# Shaping a nanobody to the helices and strand of a Dabb family protein

A phenylalanine sits on a β-strand of this target, a Dabb family protein from Bacteroidota, offering its flat, greasy ring to a binder. Nearby helices add leucine, valine and a few polar side chains. Our binder is a 114-residue nanobody.

Target: MVIFNLPYQEGSVEARTFLEDGTRILTAIPVVRNFQAFKQVSKKNDFQYGFSMVFANQDDYDIYNQHPDHVAFVQERWLKEVTDFLEIDLNRHH

Starting nanobody: QVQLVETGGGLVQPGGSLRLSCTASGFTYSNSMETWYRQAPGKQRELVAVILASLNIANYTDSVRGRFTISRDNTKNMVYLQMNSLKPEDTAVYYCNVRRNDSWGQGTQVTVSS

The two are predicted to dock like this:
Amino acid sequence: MVIFNLPYQEGSVEARTFLEDGTRILTAIPVVRNFQAFKQVSKKNDFQYGFSMVFANQDDYDIYNQHPDHVAFVQERWLKEVTDFLEIDLNRHH
Amino acid sequence: QVQLVETGGGLVQPGGSLRLSCTASGFTYSNSMETWYRQAPGKQRELVAVILASLNIANYTDSVRGRFTISRDNTKNMVYLQMNSLKPEDTAVYYCNVRRNDSWGQGTQVTVSS
Repeated sequence: MVIFNLPYQEGSVEARTFLEDGTRILTAIPVVRNFQAFKQVSKKNDFQYGFSMVFANQDDYDIYNQHPDHVAFVQERWLKEVTDFLEIDLNRHH
Repeated sequence: QVQLVETGGGLVQPGGSLRLSCTASGFTYSNSMETWYRQAPGKQRELVAVILASLNIANYTDSVRGRFTISRDNTKNMVYLQMNSLKPEDTAVYYCNVRRNDSWGQGTQVTVSS
């Protein structure tokens, strides 16, 4: 899961387009499961948005990180538009 | 606080090269986006280059693409900006930073002049 900020007004076309493009591009990567985009509702931190996704295992996460479409999204969109982020990677507690 | 020290600036002729270095010290928490900015006299500070160090993915402002390269040396905990084919319009004070940090170092002056 990643929580992040954009430089745009909340509810702007630019913010919506980023979230829609991220959803479209990242959901199309085969190892990505249950992709969701979120708006922050907690007042306990300053991050505006979130992307969440699930991987079957670590190998699939590594495939995702190196996937050409993910690399292109990072290079052309994430690095240009995201102002700050925090990644949180979790396993189920047994 | 993060403390940022930029080095490697100087005076070069057009077409020349310089390599800038950035050291971050103090409390440096994992921030995986590291940046170079520049500010020419009378202009606003502009982004030059950004790197996502964890995946080694970089991007650049259009005016420097193909000429400048941002990189990170994890063993030395250093960020570099390799500047090739320098032009007079690249004359500026260059700053490194991390995206969550709003404090700036002194910068390093780059002057490209014949």

Numbering runs sequentially along each chain, without an antibody scheme. Every structure and binding outcome here is a computer prediction, not a measurement.

Initially, the nanobody's M33 and L52 rest against that phenylalanine, target F85. Its CDR2 loop lies along the target's helices, while CDR3 reaches target L79, V82, T83 and D84. Each variant is compared with the baseline, the best design so far.

## The helix face and the hydrophobic patch

Should I57L/R99I be avoided?

Result: Yes, predicted binding drops. In the baseline, CDR2's I57 lies against target V71, V74 and Q75, and CDR3's R99 hydrogen-bonds to the backbone of target L79 and V82. The variant has no reliable pose. Isoleucine cannot supply arginine's side-chain hydrogen bonds, and leucine branches differently from isoleucine, so either substitution could be responsible.

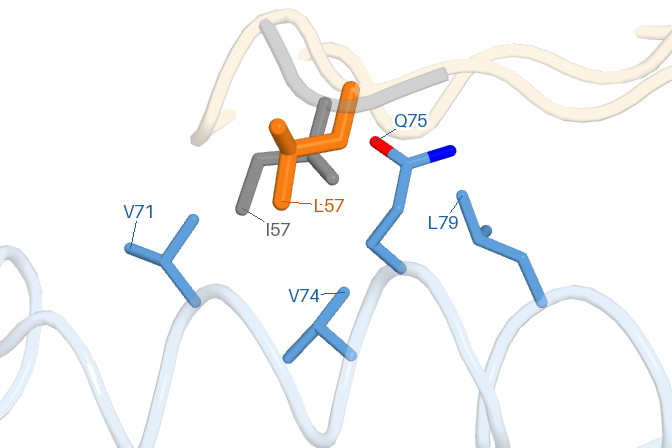
I57L beside target V71, V74, Q75 and L79, with the old side chain gray, the new one orange and target residues blue. Only one of the repeated predictions is pictured each time, with dashes for its possible hydrogen bonds; a bond that most other predictions lack is treated as absent in the text.

Does M33I/N56G hold the target more firmly than the baseline does?

Result: Yes, more firmly in the prediction, and it becomes the baseline. In CDR1, I33 keeps methionine's contacts with target L79 and F85 but gives up V82. Binder N59 also stops leaning on target Q75. CDR2's position 56 has no lasting contact either way. A stiffer side chain at 33 or an easier turn at glycine might help, but the two are not separated.

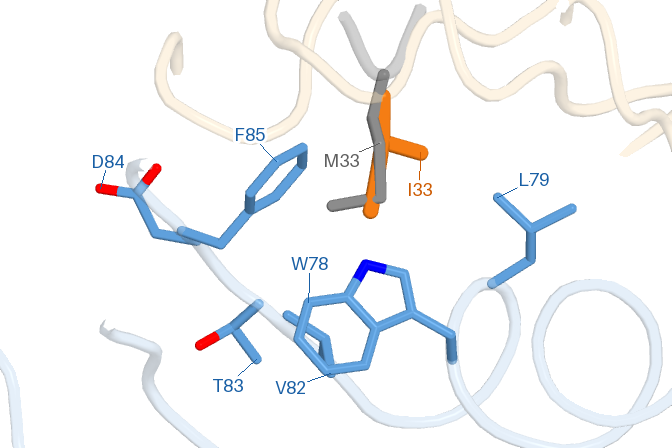
M33I among target W78, L79, V82 and F85.

What does A58S do to binding strength?

Result: Predicted strength decreases. This CDR2 residue hydrogen-bonds to target Q75 through its backbone, and serine keeps that bond. The contacts leave the loss unexplained.

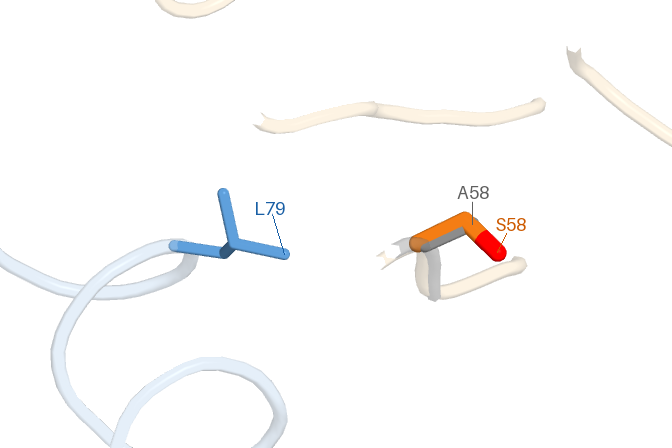
A58S near target L79.

## CDR1 and the strand

With Y29F/N31G, does the binder become less sticky?

Result: Yes, it is predicted to be less sticky. Both positions are in CDR1. Neither aromatic residue at 29 stays in contact with the target. N31 rests on target F85, whereas glycine only grazes it, which may contribute to the loss.

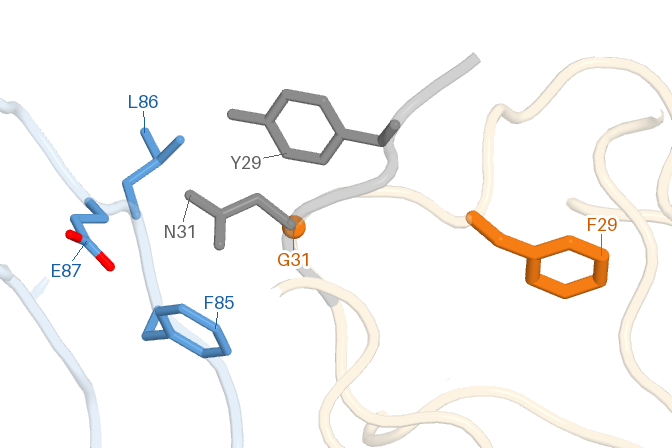
Y29F/N31G near target F85, L86 and E87.

Will the target be bound less tightly after I33W?

Result: Yes, far less tightly by prediction. Binder I33 fits against target L79 and F85, and with tryptophan the complex has no dependable arrangement. Methionine and isoleucine both fit here, so the rigid double ring is probably too bulky.

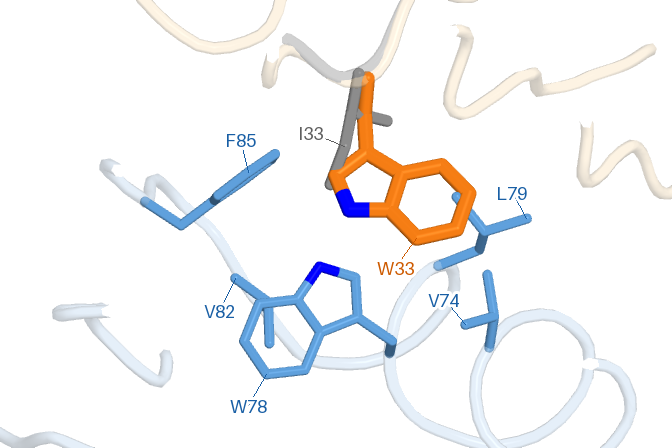
I33W laid onto the earlier design's pose, with target V74, W78, L79, V82 and F85.

Would swapping the baseline for Y29I improve our hit?

Result: No, it is a predicted setback. Neither side chain steadily touches the target, so the interface offers no explanation. An aromatic ring may help support CDR1's own shape.

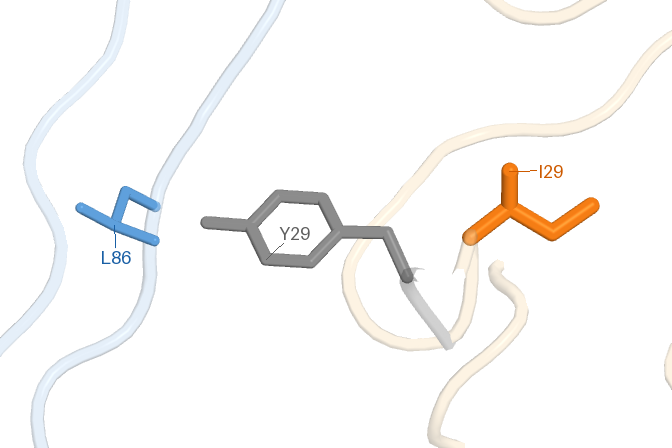
Y29I near target L86.

## The flanks of CDR2 and CDR1

Should L55A/N59R be avoided?

Result: Yes, computed binding drops sharply. Shrinking CDR2's L55 to alanine nearly removes its contact with target N65. Further along the loop, R59 keeps a hydrogen bond to the backbone of target Q75 and gains contact with L79, but brings positive charge close to K80. Lost packing and repulsion are both plausible costs.

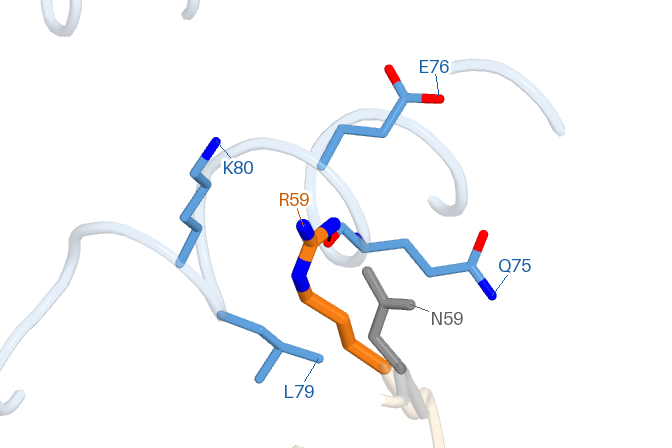
N59R beside target Q75, E76, L79 and K80.

Does N31G on its own leave the target more firmly bound?

Result: No, less firmly in the model. Again, the binder's contact with target F85 fades to a graze. With nothing else changed, this suggests that N31's packing is useful in this baseline.

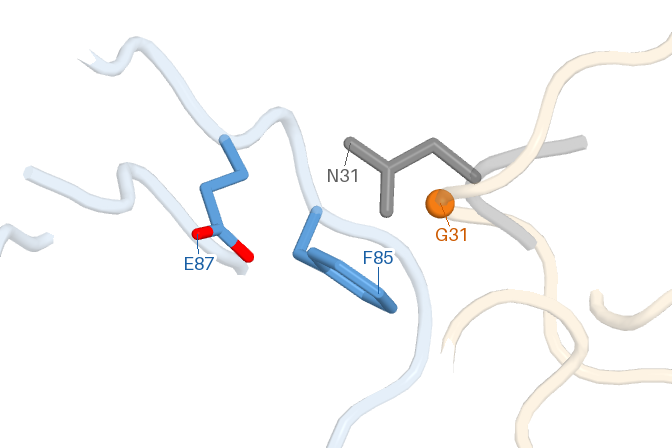
N31G near target F85 and E87.

How does Y29H/L55F affect binding strength?

Result: Predicted strength decreases greatly, and no trustworthy pose emerges. Binder Y29 has no regular target partner, while L55 lies against target N65. Phenylalanine might crowd that helix, or the more polar histidine might unsettle CDR1.

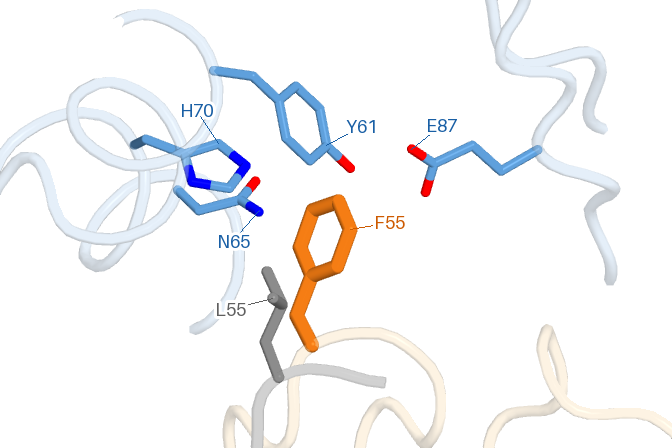
L55F with target Y61, N65, H70 and E87.

With Y29F/E34L, does the binder become less sticky?

Result: No, it is predicted to be stickier, and both substitutions join the baseline. Neither CDR1 position keeps a target contact before or after. Position 34 usually faces the nanobody's core, where leucine should suit better than charged glutamate and might steady neighboring I33. That is an inference, since neither substitution is tested alone.

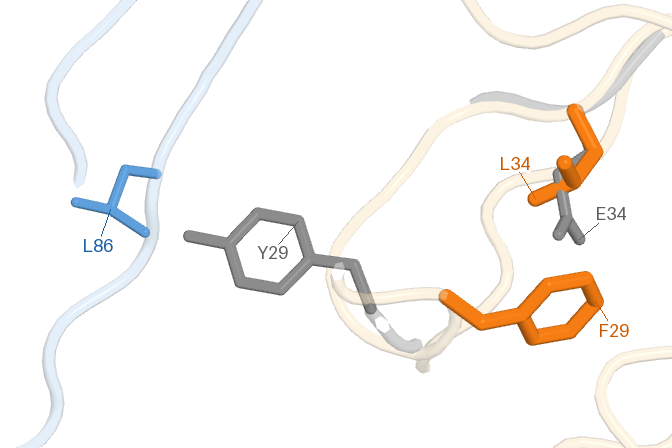
Y29F/E34L near target L86.

## CDR2 along the helices

Will the target be bound less tightly after I57V?

Result: Yes, the model expects looser binding. Valine reaches the same target residues, V71, V74 and Q75, but has one carbon fewer. It probably covers this stretch of helix less completely.

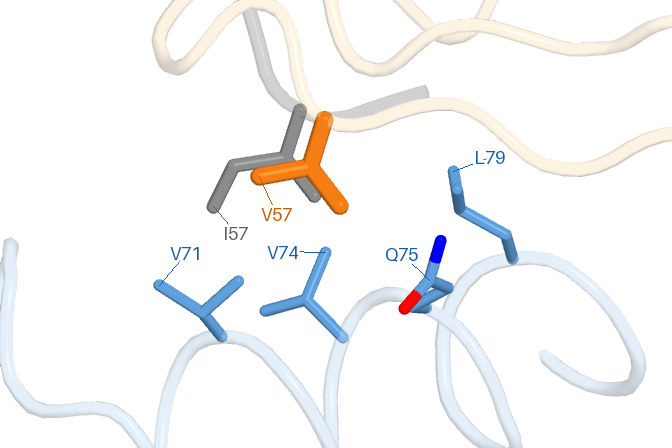
I57V against target V71, V74, Q75 and L79.

Would swapping the baseline for N31Y/I57K improve our hit?

Result: No, it is a large predicted setback, with no convincing pose. In the current baseline, binder N31 only brushes target F85, L86 and E87, and tyrosine adds considerable bulk there. Lysine puts a charge where I57 covers the target's valines. Either could disrupt the fit.

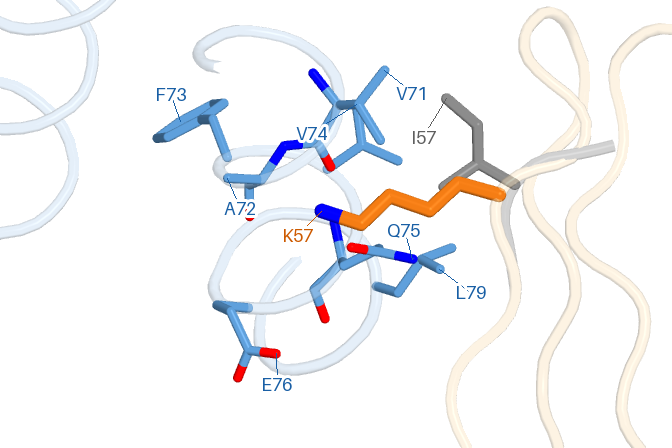
I57K laid onto the earlier design's pose, with target V71, V74, Q75 and L79.

Should L55Y/I57M be avoided?

Result: Yes, predicted binding falls steeply. Both substitutions alter CDR2's contacts with the helices, L55 at target N65 and I57 at V71, V74 and Q75, and the model cannot place the variant with confidence. Methionine is hydrophobic but more flexible than isoleucine, and tyrosine is much larger than leucine. Shape may matter as much as greasiness.

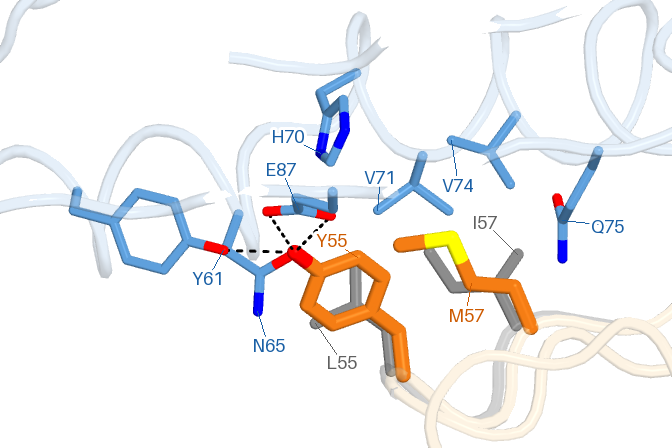
L55Y/I57M with target N65, H70, V71, V74 and Q75.

## Around the target's F85

Does I33T/L52I hold the target more firmly than the baseline does?

Result: No, much less firmly as modelled, and the pose becomes uncertain. Binder I33 and CDR2's L52 share target F85, with I33 also on L79 and L52 on V74. Threonine introduces a hydroxyl into this oily cluster, while isoleucine moves the branch point at 52. Their separate effects are unknown.

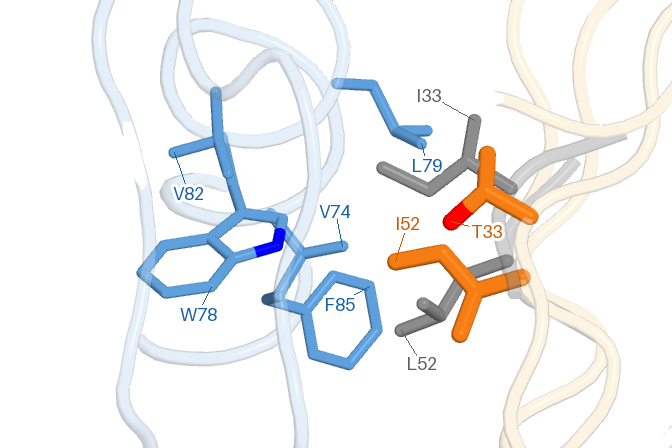
I33T/L52I among target V74, W78, L79, V82 and F85.

What does N31G do to binding strength now that the baseline carries Y29F/E34L?

Result: Predicted strength increases, and G31 enters the baseline. Glycine still skims target F85, while binder R100 loses contact with target T83, so the contacts do not explain the gain. The background may explain the reversal. Earlier, N31 rested on F85, but here it hardly touches, so removing it may cost little while letting the loop relax.

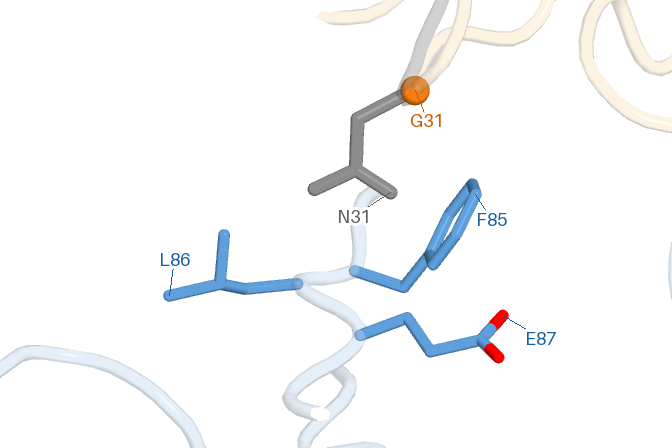
N31G beside target F85, L86 and E87.

## Along the target's Q75

With N59Y, does the binder become less sticky?

Result: Yes, far less sticky in the prediction. Tyrosine lies against target L79 and K80 but gives up asparagine's hydrogen bond to the backbone of Q75. The new packing apparently cannot replace a compact, well-placed polar contact.

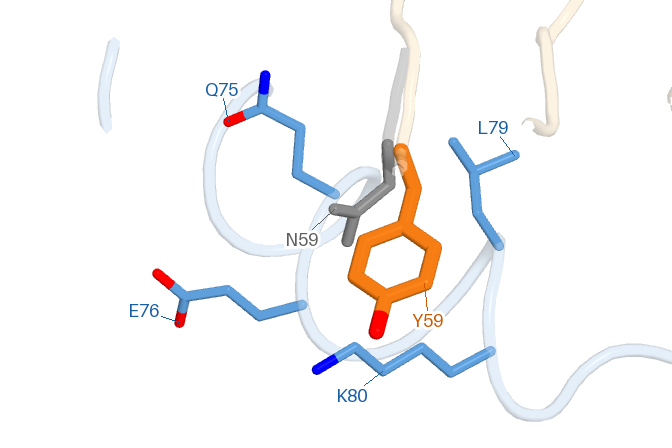
N59Y near target Q75, E76, L79 and K80.

Will the target be bound less tightly after G31A/I57S?

Result: Yes, predicted binding is far looser, with no settled pose. Small, polar serine is unlikely to cover target V71, V74 and Q75 as I57 does. Alanine also restricts the backbone where binder G31 passes target F85, so the loss cannot be assigned to either alone.

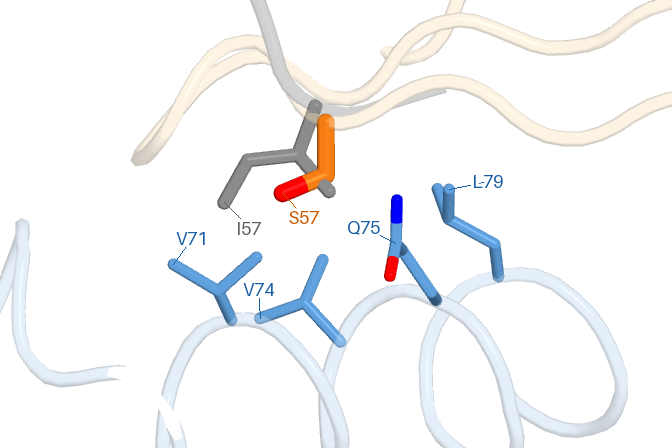
G31A/I57S shown at position 57, laid onto the earlier design's pose with target V71, V74, Q75 and L79.

## The whole interface

The best design carries Y29F/N31G/M33I/E34L/N56G. It has a confidently modelled interface and is predicted to bind far better than the starting nanobody.

Final nanobody: QVQLVETGGGLVQPGGSLRLSCTASGFTFSGSILTWYRQAPGKQRELVAVILASLGIANYTDSVRGRFTISRDNTKNMVYLQMNSLKPEDTAVYYCNVRRNDSWGQGTQVTVSS

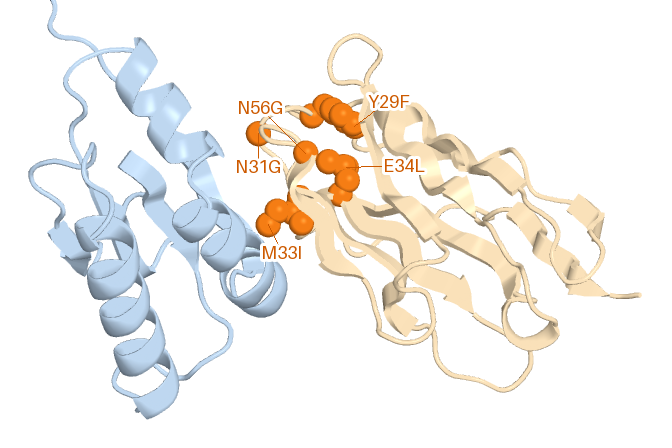
The final complex, with the target pale blue, the binder pale orange and side chains that differ from the start as orange spheres.

The predictions favor medium-sized aliphatic side chains across the center: binder I33 on target L79 and F85, V50 on L79, L52 on V74 and F85, and L55 on N65. Against target V71, V74 and Q75, they favor isoleucine at 57. Valine is predicted to be weaker, and every paired variant that changes this position loses its pose.

Polar contacts border that patch. Binder A58's backbone bonds to target Q75, N59 to Q75's backbone, and R99 to the backbone of L79 and V82. Binder R100 forms salt bridges with target D46 and D84. V50 and R100 are never varied, so their value is inferred from the structure.

Behind the interface, the predictions favor F29 with L34, and G56 introduced alongside I33. They favor G31 only once the F29/L34 pair is present, so a substitution can be worth retesting when its neighbors change.

They argue against tryptophan at 33, isoleucine at 29, serine at 58 and tyrosine at 59. On the weaker evidence of paired substitutions, they also discourage resizing L55, placing polar residues in the hydrophobic center and bringing positive charge near target K80.